# Reshaping a nanobody against FliT

The starting design is a 117-residue nanobody that lays its three binding loops across the helices of FliT, a flagellar biosynthesis regulatory protein from Enterobacterales. All structures and outcomes here come from computed models judged at the interface, and none is measured.

The target sequence: MEANLGLLQHYQQLLATSTAMLVLTKSGRWDELIAYEVDYLSAVEKLTRFQDASEIAPHLQAQIRPILKQILDNEVELKALLNQRMEELRALVGQTSRQHNLNAAYGRLSGNILFPNDL

The starting nanobody: QLQLVESGGGLVQAGGSMRLSCAASGSVRTILPGWHRQAPGKQRELVAAIVLGIPIYDDSVKGRFTISRDNTKNTVYLQMNSLKVEDTAVYYCARNTGLAFFGEQYWGQGTQVTVSS

The two are predicted to dock like this:
């Protein structure tokens, strides 16, 4: 979405992309997921840069918070599905040392969960 | 590579104020600037973060702490007012290159904040 759309629409589009990624992950469509990850990260960067120069009005923040909550719930579920996938692959090939490396990487990501109960 | 340099910690009387700063150096773009703290014998907990432009706070600091950022200095601040003894902890700043599993999380070395009665 381009700069002509309202701020709320940018967050709504980010949620749509996050939801599509979750669907692709559940369907095992990994090649398509990679392209969505690029779009997702680009959209996150654009929103971050836009917000660097401005503050969001309190009433608009209230509209954005449930969107953010859903995006973050999707991120948690995506992480869980990827961990489950890695466990399945490890069981098939029996590589315990590979699982330790993946757990270390995902453990760093898990330490980023910033959303207590009060979004 | 990204480096985070924290400053502003120290000793303060209960009821006082303190401002923490976290300057980032390097060319890596980051999101989710945040502050965490770890009190003695406790686990590290989130204090405040800016999530895609929205400040969020732990309930224990709402109304007393304010997170902000100055992008011209690539610096994130935590203004701490009405400090209580239970706010005593090592405070860590954090930044991420992406949400959840897409990026790397970077931590500062931590700065001690001690609130005396």
């Amino acid at each position: 979405m381009e700069a002509n759309l309202g701020l709320l629409q940018h967050y709504q589009q980010l949620l749509a992309t996050s939801t599509a990624m979750l669907v692709l992950t559940k369907s095992g469509r990994w090649d398509e997921l990679i392209a969505y990850e690029v779009d997702y990260l680009s959209a996150v960067e654009k929103l971050t840069r836009f917000q660097d120069a401005s503050e969001i009005a309190p009433h608009l923040q209230a509209q954005i918070r449930p969107i953010l909550k859903q995006i973050l719930d999707n991120e948690v579920e995506l992480k869980a599905l990827l961990n489950q996938r890695m466990e399945e692959l490890r069981a098939l090939v029996g590589q315990t040392s590979r699982q330790h490396n993946l757990n270390a990487a995902y453990g760093r990501l898990s330490g980023n969960i910033l959303f207590p109960n009060d979004l | 590579q990204l480096q985070l340099v924290e400053s502003g910690g120290g000793l303060v009387q209960a009821g006082g104020s303190m401002r923490l700063s976290c300057a980032a150096s390097g060319s890596v773009r980051t999101i989710l600037p945040g502050w965490h703290r770890q009190a003695p014998g406790k686990q590290r907990e989130l204090v405040a973060a800016i999530v895609l432009g929205i400040p969020i706070y732990d309930d224990s600091v709402k109304g007393r702490f304010t997170i902000s950022r100055d992008n011209t200095k690539n610096t994130v601040y935590l203004q701490m007012n009405s400090l209580k003894v239970e706010d005593t902890a090592v405070y860590y700043c954090a930044r991420n290159t992406g949400l959840a599993f897409f990026g790397e999380q970077y931590w500062g070395q931590g700065t001690q904040v001690t609130v005396s009665s």

Residues are numbered sequentially along each chain, without an antibody numbering scheme. In the nanobody's first loop, CDR1, R29 forms a salt bridge with target E45, and I31 rests on target T48. CDR2 sets L52 against target Y11 and V44, and I54 among target I56, Q61, I64 and L68. In CDR3, L99 meets target Y40, V44 and E75, while F101 reaches target L78, L82 and L109.

Each step makes changes to the nanobody in the reference, meaning the best design so far, and is compared with it.

## What does I56→L do?

I56→L leaves the ranking about where it is. The nanobody's isoleucine has no steady partner, whereas leucine leans against target R65. The added contact brings no clear advantage, and the starting design remains the reference.

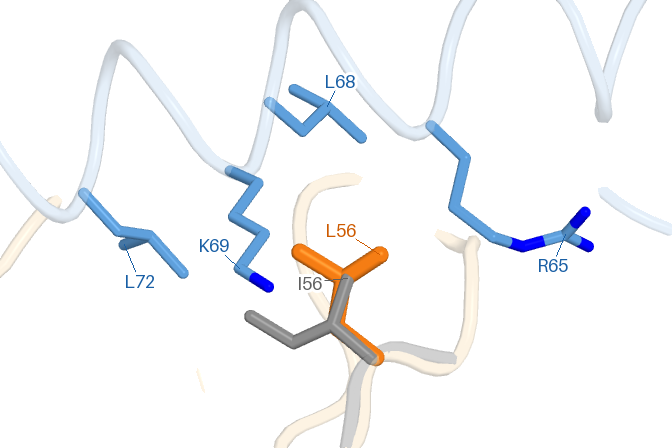
I56→L near target R65 and L68, with the old binder laid onto the new pose, the old side chain gray, the new one orange and target residues blue. Dashes in these pictures mark polar contacts in a single prediction; the description keeps to bonds found in a majority of the models.

## How does L52→I compare?

L52→I comes out about level in the prediction. Isoleucine keeps the backbone hydrogen bond to target Y11 and, in a shifted pose, also touches target L14, L47 and L68. This largely hydrophobic patch seems to accept either isomer, and leucine stays.

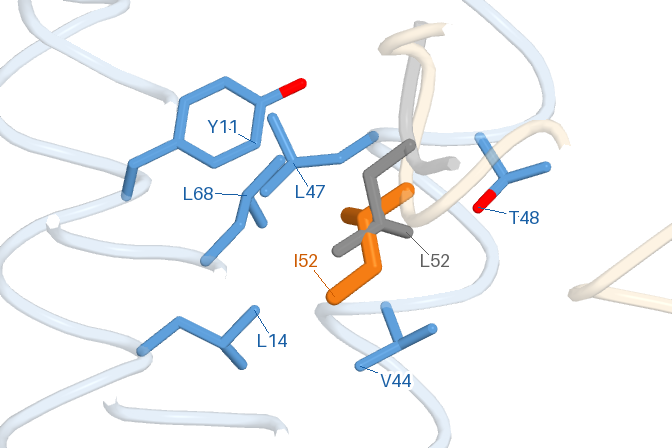
L52→I among target Y11, L14, V44 and L47.

## What comes of T30→V/P55→T/I56→L/F102→E?

With T30→V/P55→T/I56→L/F102→E, the modelled interface improves. Threonine offers a hydroxyl and a backbone NH that proline lacks, and T55 adds hydrogen bonds to target Q61 while keeping the backbone bond to target R65. Nearby, the backbones of nanobody L52 and G53 gain bonds to target Q51.

L56 again meets target R65, and position 30 still has no steady contact. E102 stays against target L41 but brings a like charge near target E37. The richer CDR2 bonding is a plausible source of the gain, though no change is isolated. All four enter the reference.

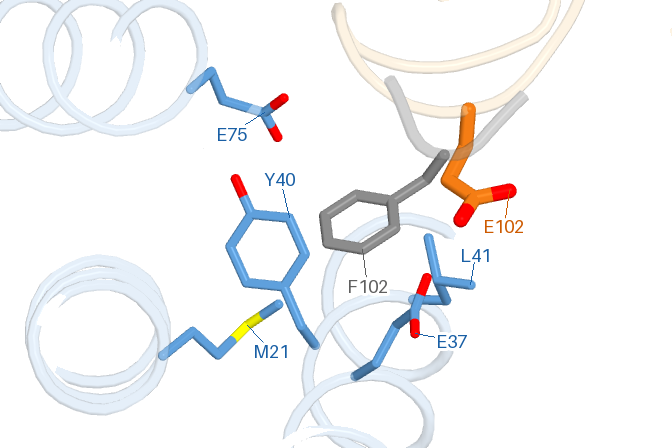
F102→E beside target E37, Y40 and L41.

## What happens with G53→Q?

G53→Q ranks lower. Glutamine lies against target Q51 and bonds to its backbone, but the pose shifts, and the loop loses backbone bonds to target Y11 and Q61. Glycine may allow a loop shape that a residue with a side chain adopts less easily, and it is retained.

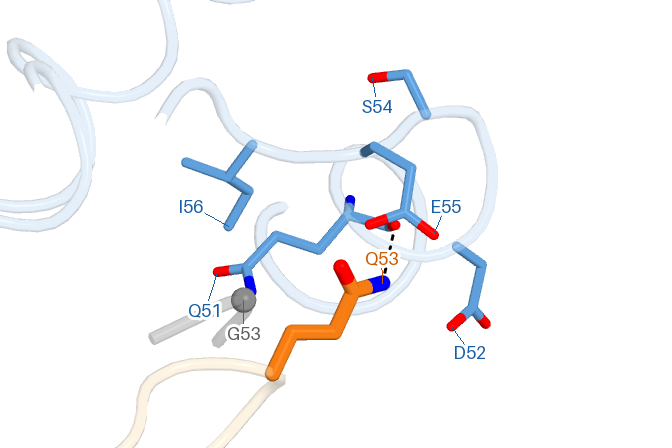
G53→Q beside target Q51, D52 and S54.

## Where does I54→L/L99→I/E102→T land?

I54→L/L99→I/E102→T lands far behind in the prediction. In the reference, I54 nestles among target Q61, I64, R65 and L68, L99 covers target Y40, V44 and E75, and E102 touches target L41. The variant cannot be placed reliably, so contacts cannot show which change is responsible. None is kept.

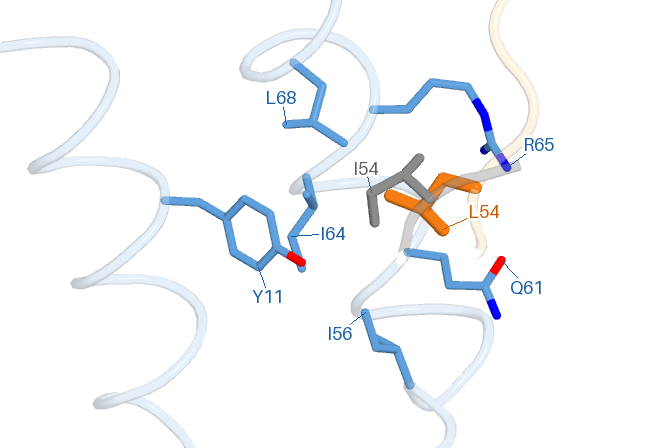
I54→L with target Q61, I64, R65 and L68.

## How does I31→L/V51→Y/L52→Q fare?

The modelled interaction gets much weaker with I31→L/V51→Y/L52→Q. Position 31 still touches target T48, but CDR2 is repositioned. Y51 leaves valine's partners, target L68 and L72, for target Y11 and L47, where L52 sits in the reference, while Q52 moves to target Q51. A polar amide may be a poor substitute for leucine in that patch. The reference stands.

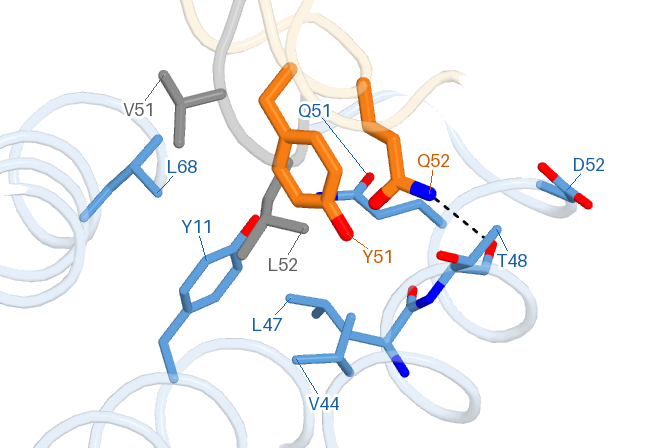
L52→Q and V51→Y near target Y11, L47 and Q51, with the old binder laid onto the new pose.

## What is the effect of I54→E?

I54→E is computed to be strongly unfavorable, and no dependable pose emerges. The reference keeps its isoleucine, which lies against target I64 and L68 as well as Q61 and R65. Burying a carboxylate there probably costs more in lost hydration than the nearby arginine can repay.

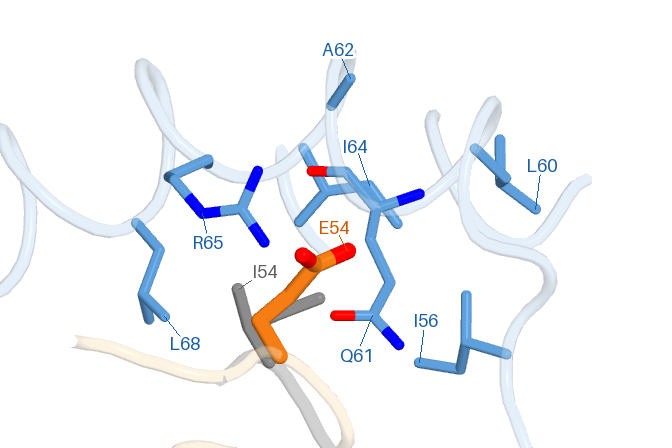
I54→E near target I64, R65 and L68, with the variant laid onto the earlier design's pose.

## What does V30→S/V51→Y/L52→W/T55→Q bring?

V30→S/V51→Y/L52→W/T55→Q ranks lower and is set aside. S30 makes no steady contact, and Y51 keeps valine's partners. Tryptophan spreads over more of the target and hydrogen-bonds to its T48, but the pose shifts and Q55 lacks threonine's bonds to target Q61. The extra bulk apparently does not make up for what the loop loses.

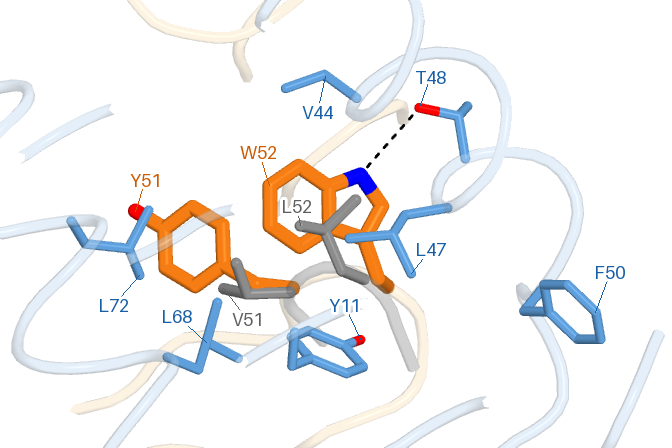
L52→W and V51→Y among target Y11, T48, L68 and L72.

## How does L52→M/G53→V/E102→N turn out?

The modelled interface deteriorates sharply with L52→M/G53→V/E102→N, so the reference is unchanged. The original L52 and G53 both bond through their backbones to target Q51, and E102 touches target L41. A branched valine might strain the loop, but without a trustworthy pose that remains a guess.

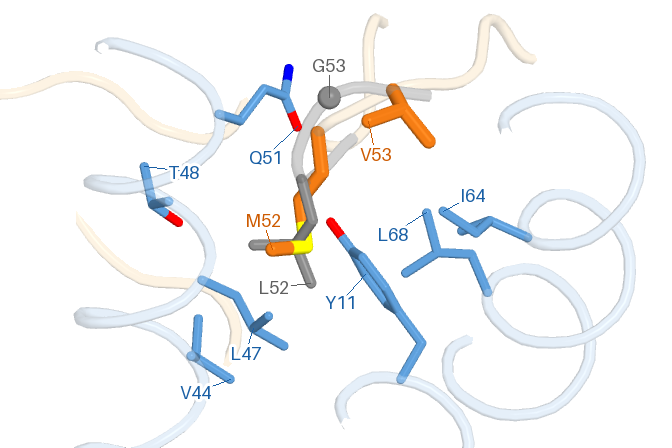
L52→M and G53→V with target Y11, L47 and Q51.

## What follows from I50→P/L52→I/L99→I/F101→W?

I50→P/L52→I/L99→I/F101→W ranks far lower and is dropped. In a shifted pose, both I99 and W101 lose touch with target E75, and the tryptophan also gives up target Y40 and K79. Position 50 only grazes the target to begin with, but proline could distort the approach to CDR2. Since L52→I alone is neutral in the starting design, suspicion falls more on the other three.

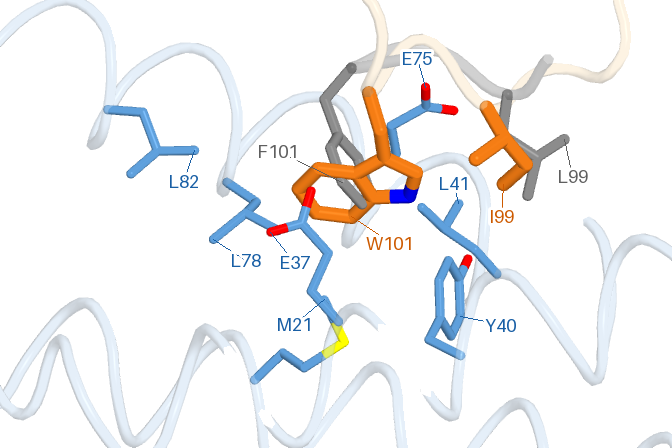
F101→W and L99→I near target M21, Y40, E75 and L78.

## What does P33→M/A100→N/F101→L do?

P33→M/A100→N/F101→L comes out ahead in the prediction and becomes the reference. Asparagine, with an amide that alanine lacks, bonds to the backbone of target L72 and also touches target V76. L101 keeps phenylalanine's contacts with target Y40, E75, L78 and K79, so a ring seems unnecessary there.

Position 33 has no steady partner before or after, and CDR2 loses backbone bonds to target Y11 and Q51. The gain belongs to the three changes together.

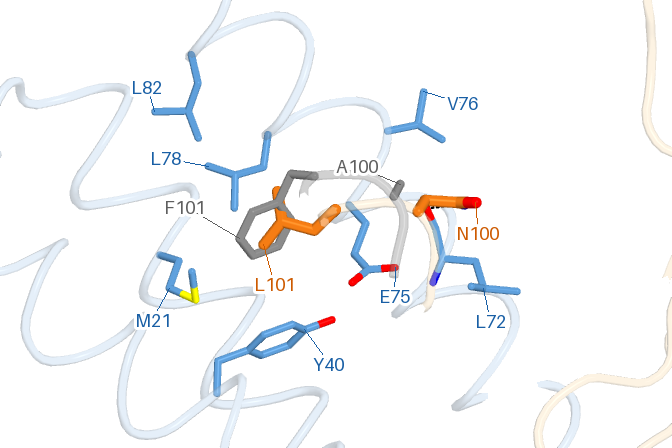
F101→L and A100→N beside target L72, E75, V76 and L78.

## How does R29→K/L52→I/L99→F compare?

R29→K/L52→I/L99→F is computed to be unfavorable and is not adopted. Lysine preserves the salt bridge that R29 now makes with target D52, while I52 leaves target Y11 and meets target Q51. F99 adds contacts with target Y40 and I71, but its neighbor N100 loses the bond to target L72, perhaps because the ring nudges the loop.

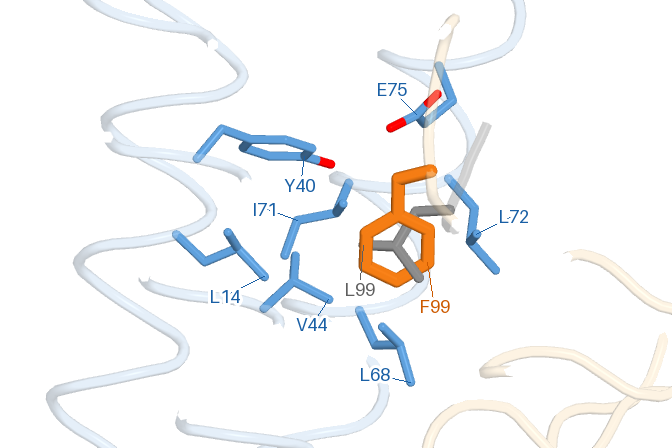
L99→F among target Y40, I71, L72 and E75, with the old binder laid onto the new pose.

## What happens with N100→W?

N100→W makes no appreciable difference to the ranking. The pose shifts, and asparagine's hydrogen bonds give way to broad contact with target M21, Y40, L78, Y106 and L109. The two arrangements appear to be an even trade, and the reference keeps N100.

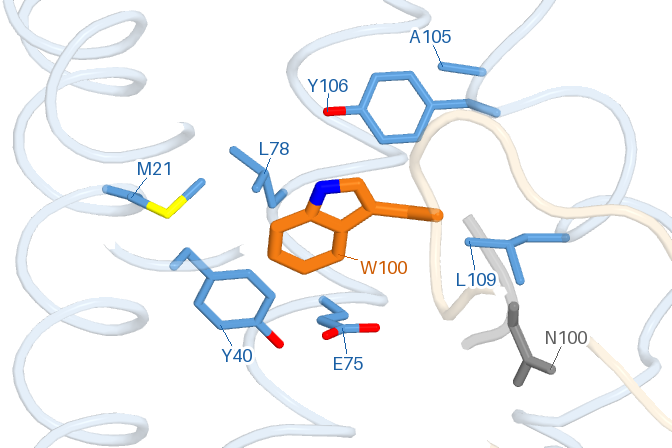
N100→W near target M21, Y40, Y106 and L109, with the old binder laid onto the new pose.

## What is the effect of L32→S?

The modelled interaction gets stronger with L32→S. Leucine has no steady partner in the reference, whereas serine sits against target F115, in a loop near FliT's C-terminus. Nanobody L52 also recovers its backbone bond to target Y11, and T55 a hydrogen bond to target Q61. The smaller side chain may give FliT's tail room to settle against the nanobody. S32 is carried forward.

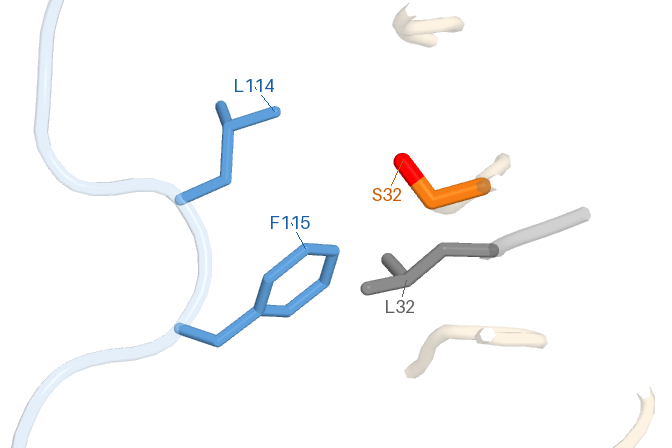
L32→S beside target L114 and F115.

## Where does S32→L/T55→P/N100→L land?

S32→L/T55→P/N100→L falls far behind the reference in the prediction. L32 loses target F115, P55 loses the bonds to target Q61, and L100 cannot reproduce asparagine's side-chain bonds to the backbone of target L72, L114 and F115. As the pose shifts, nanobody framework residues H36 and L46 also lose contacts with the tail. Several anchors seem to go at once, and the changes are discarded.

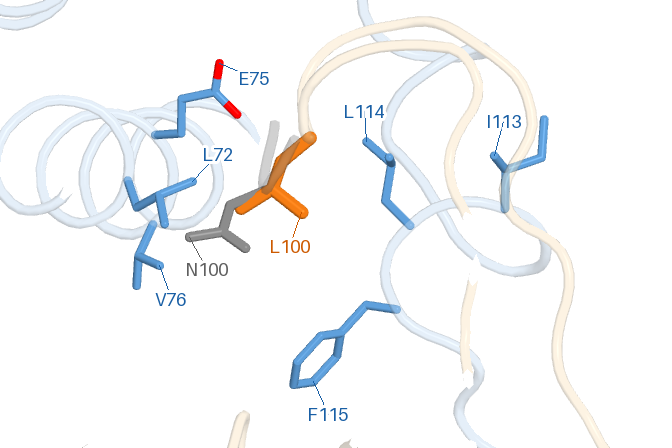
N100→L among target L72, E75, L114 and F115.

## How does L56→I/N100→D/E102→F fare?

With L56→I/N100→D/E102→F, the modelled interface deteriorates. I56 still touches target R65, and F102 finds target M21, E37 and Y40. In the shifted pose, however, D100 has only a backbone bond to target Y40, and tail contacts are lost. Aspartate lacks asparagine's side-chain hydrogen-bond donor and may be repelled by target E75. The reference holds.

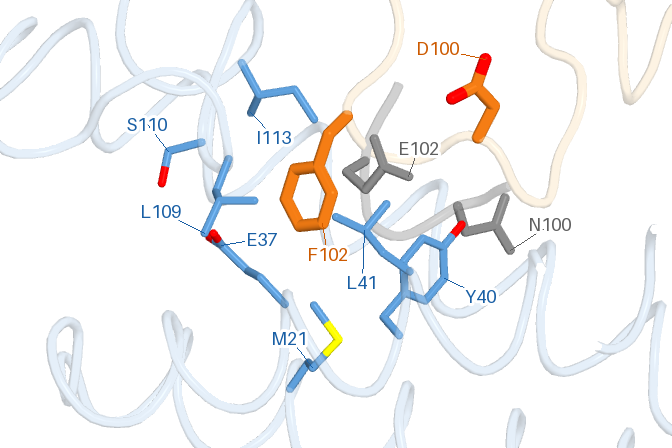
N100→D and E102→F near target M21, E37 and Y40, with the old binder laid onto the new pose.

## What does L52→F bring?

L52→F ranks lower. The ring adds contacts with target V44, T48 and L68, but the residue's backbone bond switches from target Y11 to Q51, and nanobody T55 loses a hydrogen bond to target Q61. A larger side chain seems to disturb the loop's bonding even as it touches more surface, so leucine stays.

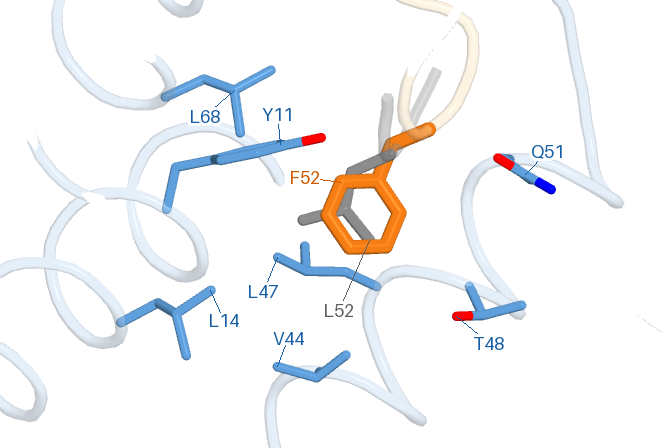
L52→F among target Y11, V44, L47 and T48.

## What comes of R29→N/A49→L/G53→S/L101→H?

The modelled interaction gets weaker with R29→N/A49→L/G53→S/L101→H, and none is kept. N29 forfeits the salt bridges to target E45 and D52, L49 loses alanine's contact with target F115, and S53 only brushes target Q51. Histidine gains hydrogen bonds to target E37 and E75, but the pose shifts, and the lost charge pairs and tail contacts probably outweigh them.

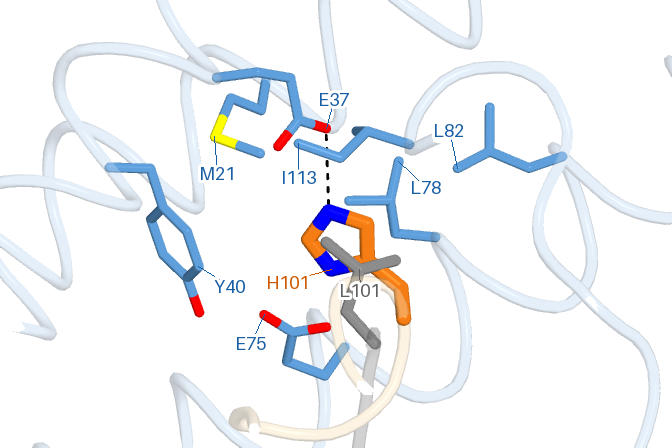
L101→H near target E37, Y40, E75 and L78.

## How does V51→L/I54→P/Q105→S turn out?

V51→L/I54→P/Q105→S is computed to be highly unfavorable. In the reference, V51 spans target L68 and F115, I54 sits by target I64 and L68, and Q105 bonds to the backbone of target N112. Proline could upset CDR2, but the variant's placement is too uncertain for contacts to explain the result.

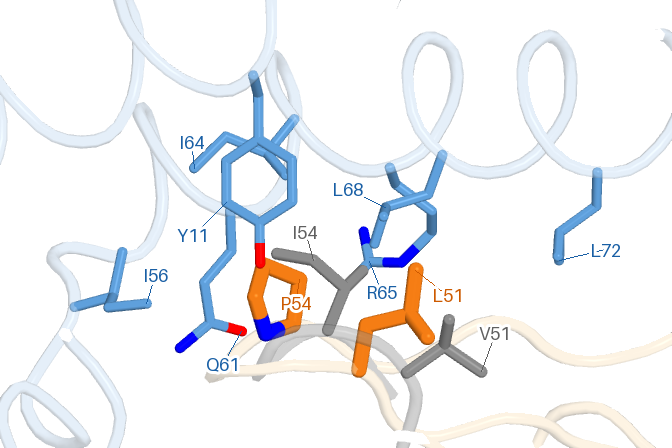
I54→P and V51→L with target Q61, I64, L68 and L72.

## What does FliT want from a binder?

The best design carries T30→V/L32→S/P33→M/P55→T/I56→L/A100→N/F101→L/F102→E. It ranks far higher than the start, and its interface is predicted with confidence.

Its sequence: QLQLVESGGGLVQAGGSMRLSCAASGSVRVISMGWHRQAPGKQRELVAAIVLGITLYDDSVKGRFTISRDNTKNTVYLQMNSLKVEDTAVYYCARNTGLNLEGEQYWGQGTQVTVSS

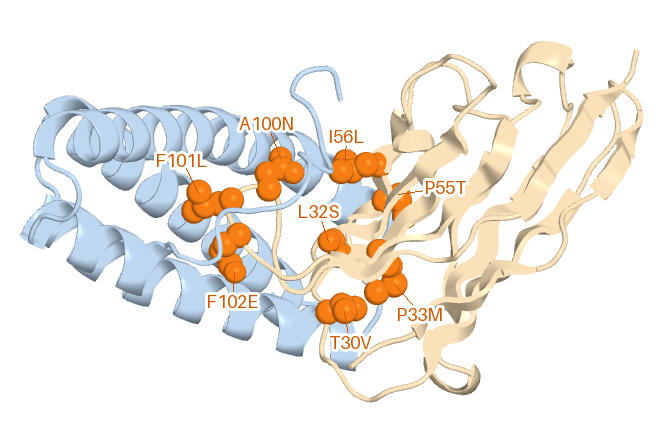
The whole final complex, with FliT pale blue, the nanobody pale orange and the side chains that differ from the start as orange spheres.

In CDR2, the predictions favor medium-sized aliphatic side chains supported by hydrogen bonds. That means leucine or isoleucine at 52 against target Y11 and L47, glycine at 53, and isoleucine at 54 against target I64 and L68. Threonine at 55 bonds to target Q61 and R65, although its benefit is never tested alone.

In CDR3, the favored design puts leucines at 99 and 101 along the target helix bearing L72, E75 and L78. Between them, N100 links that helix to FliT's tail, though tryptophan does about as well before S32 is introduced. The predictions prefer a small serine to leucine at 32, where target F115 approaches, and nanobody H36, L46, A49, Q105 and W107 help cradle the tail. A positive side chain at 29 complements target E45 and D52.

The clearest things to avoid in the nanobody are a negative charge at 54, glutamine in place of G53, and phenylalanine at 52, each unfavorable on its own. Introducing proline into CDR2 also looks risky, though that evidence comes only from combined changes. Touching more of FliT does not by itself raise the ranking: the predictions favor side chains that fit while leaving their neighbors' hydrogen bonds intact.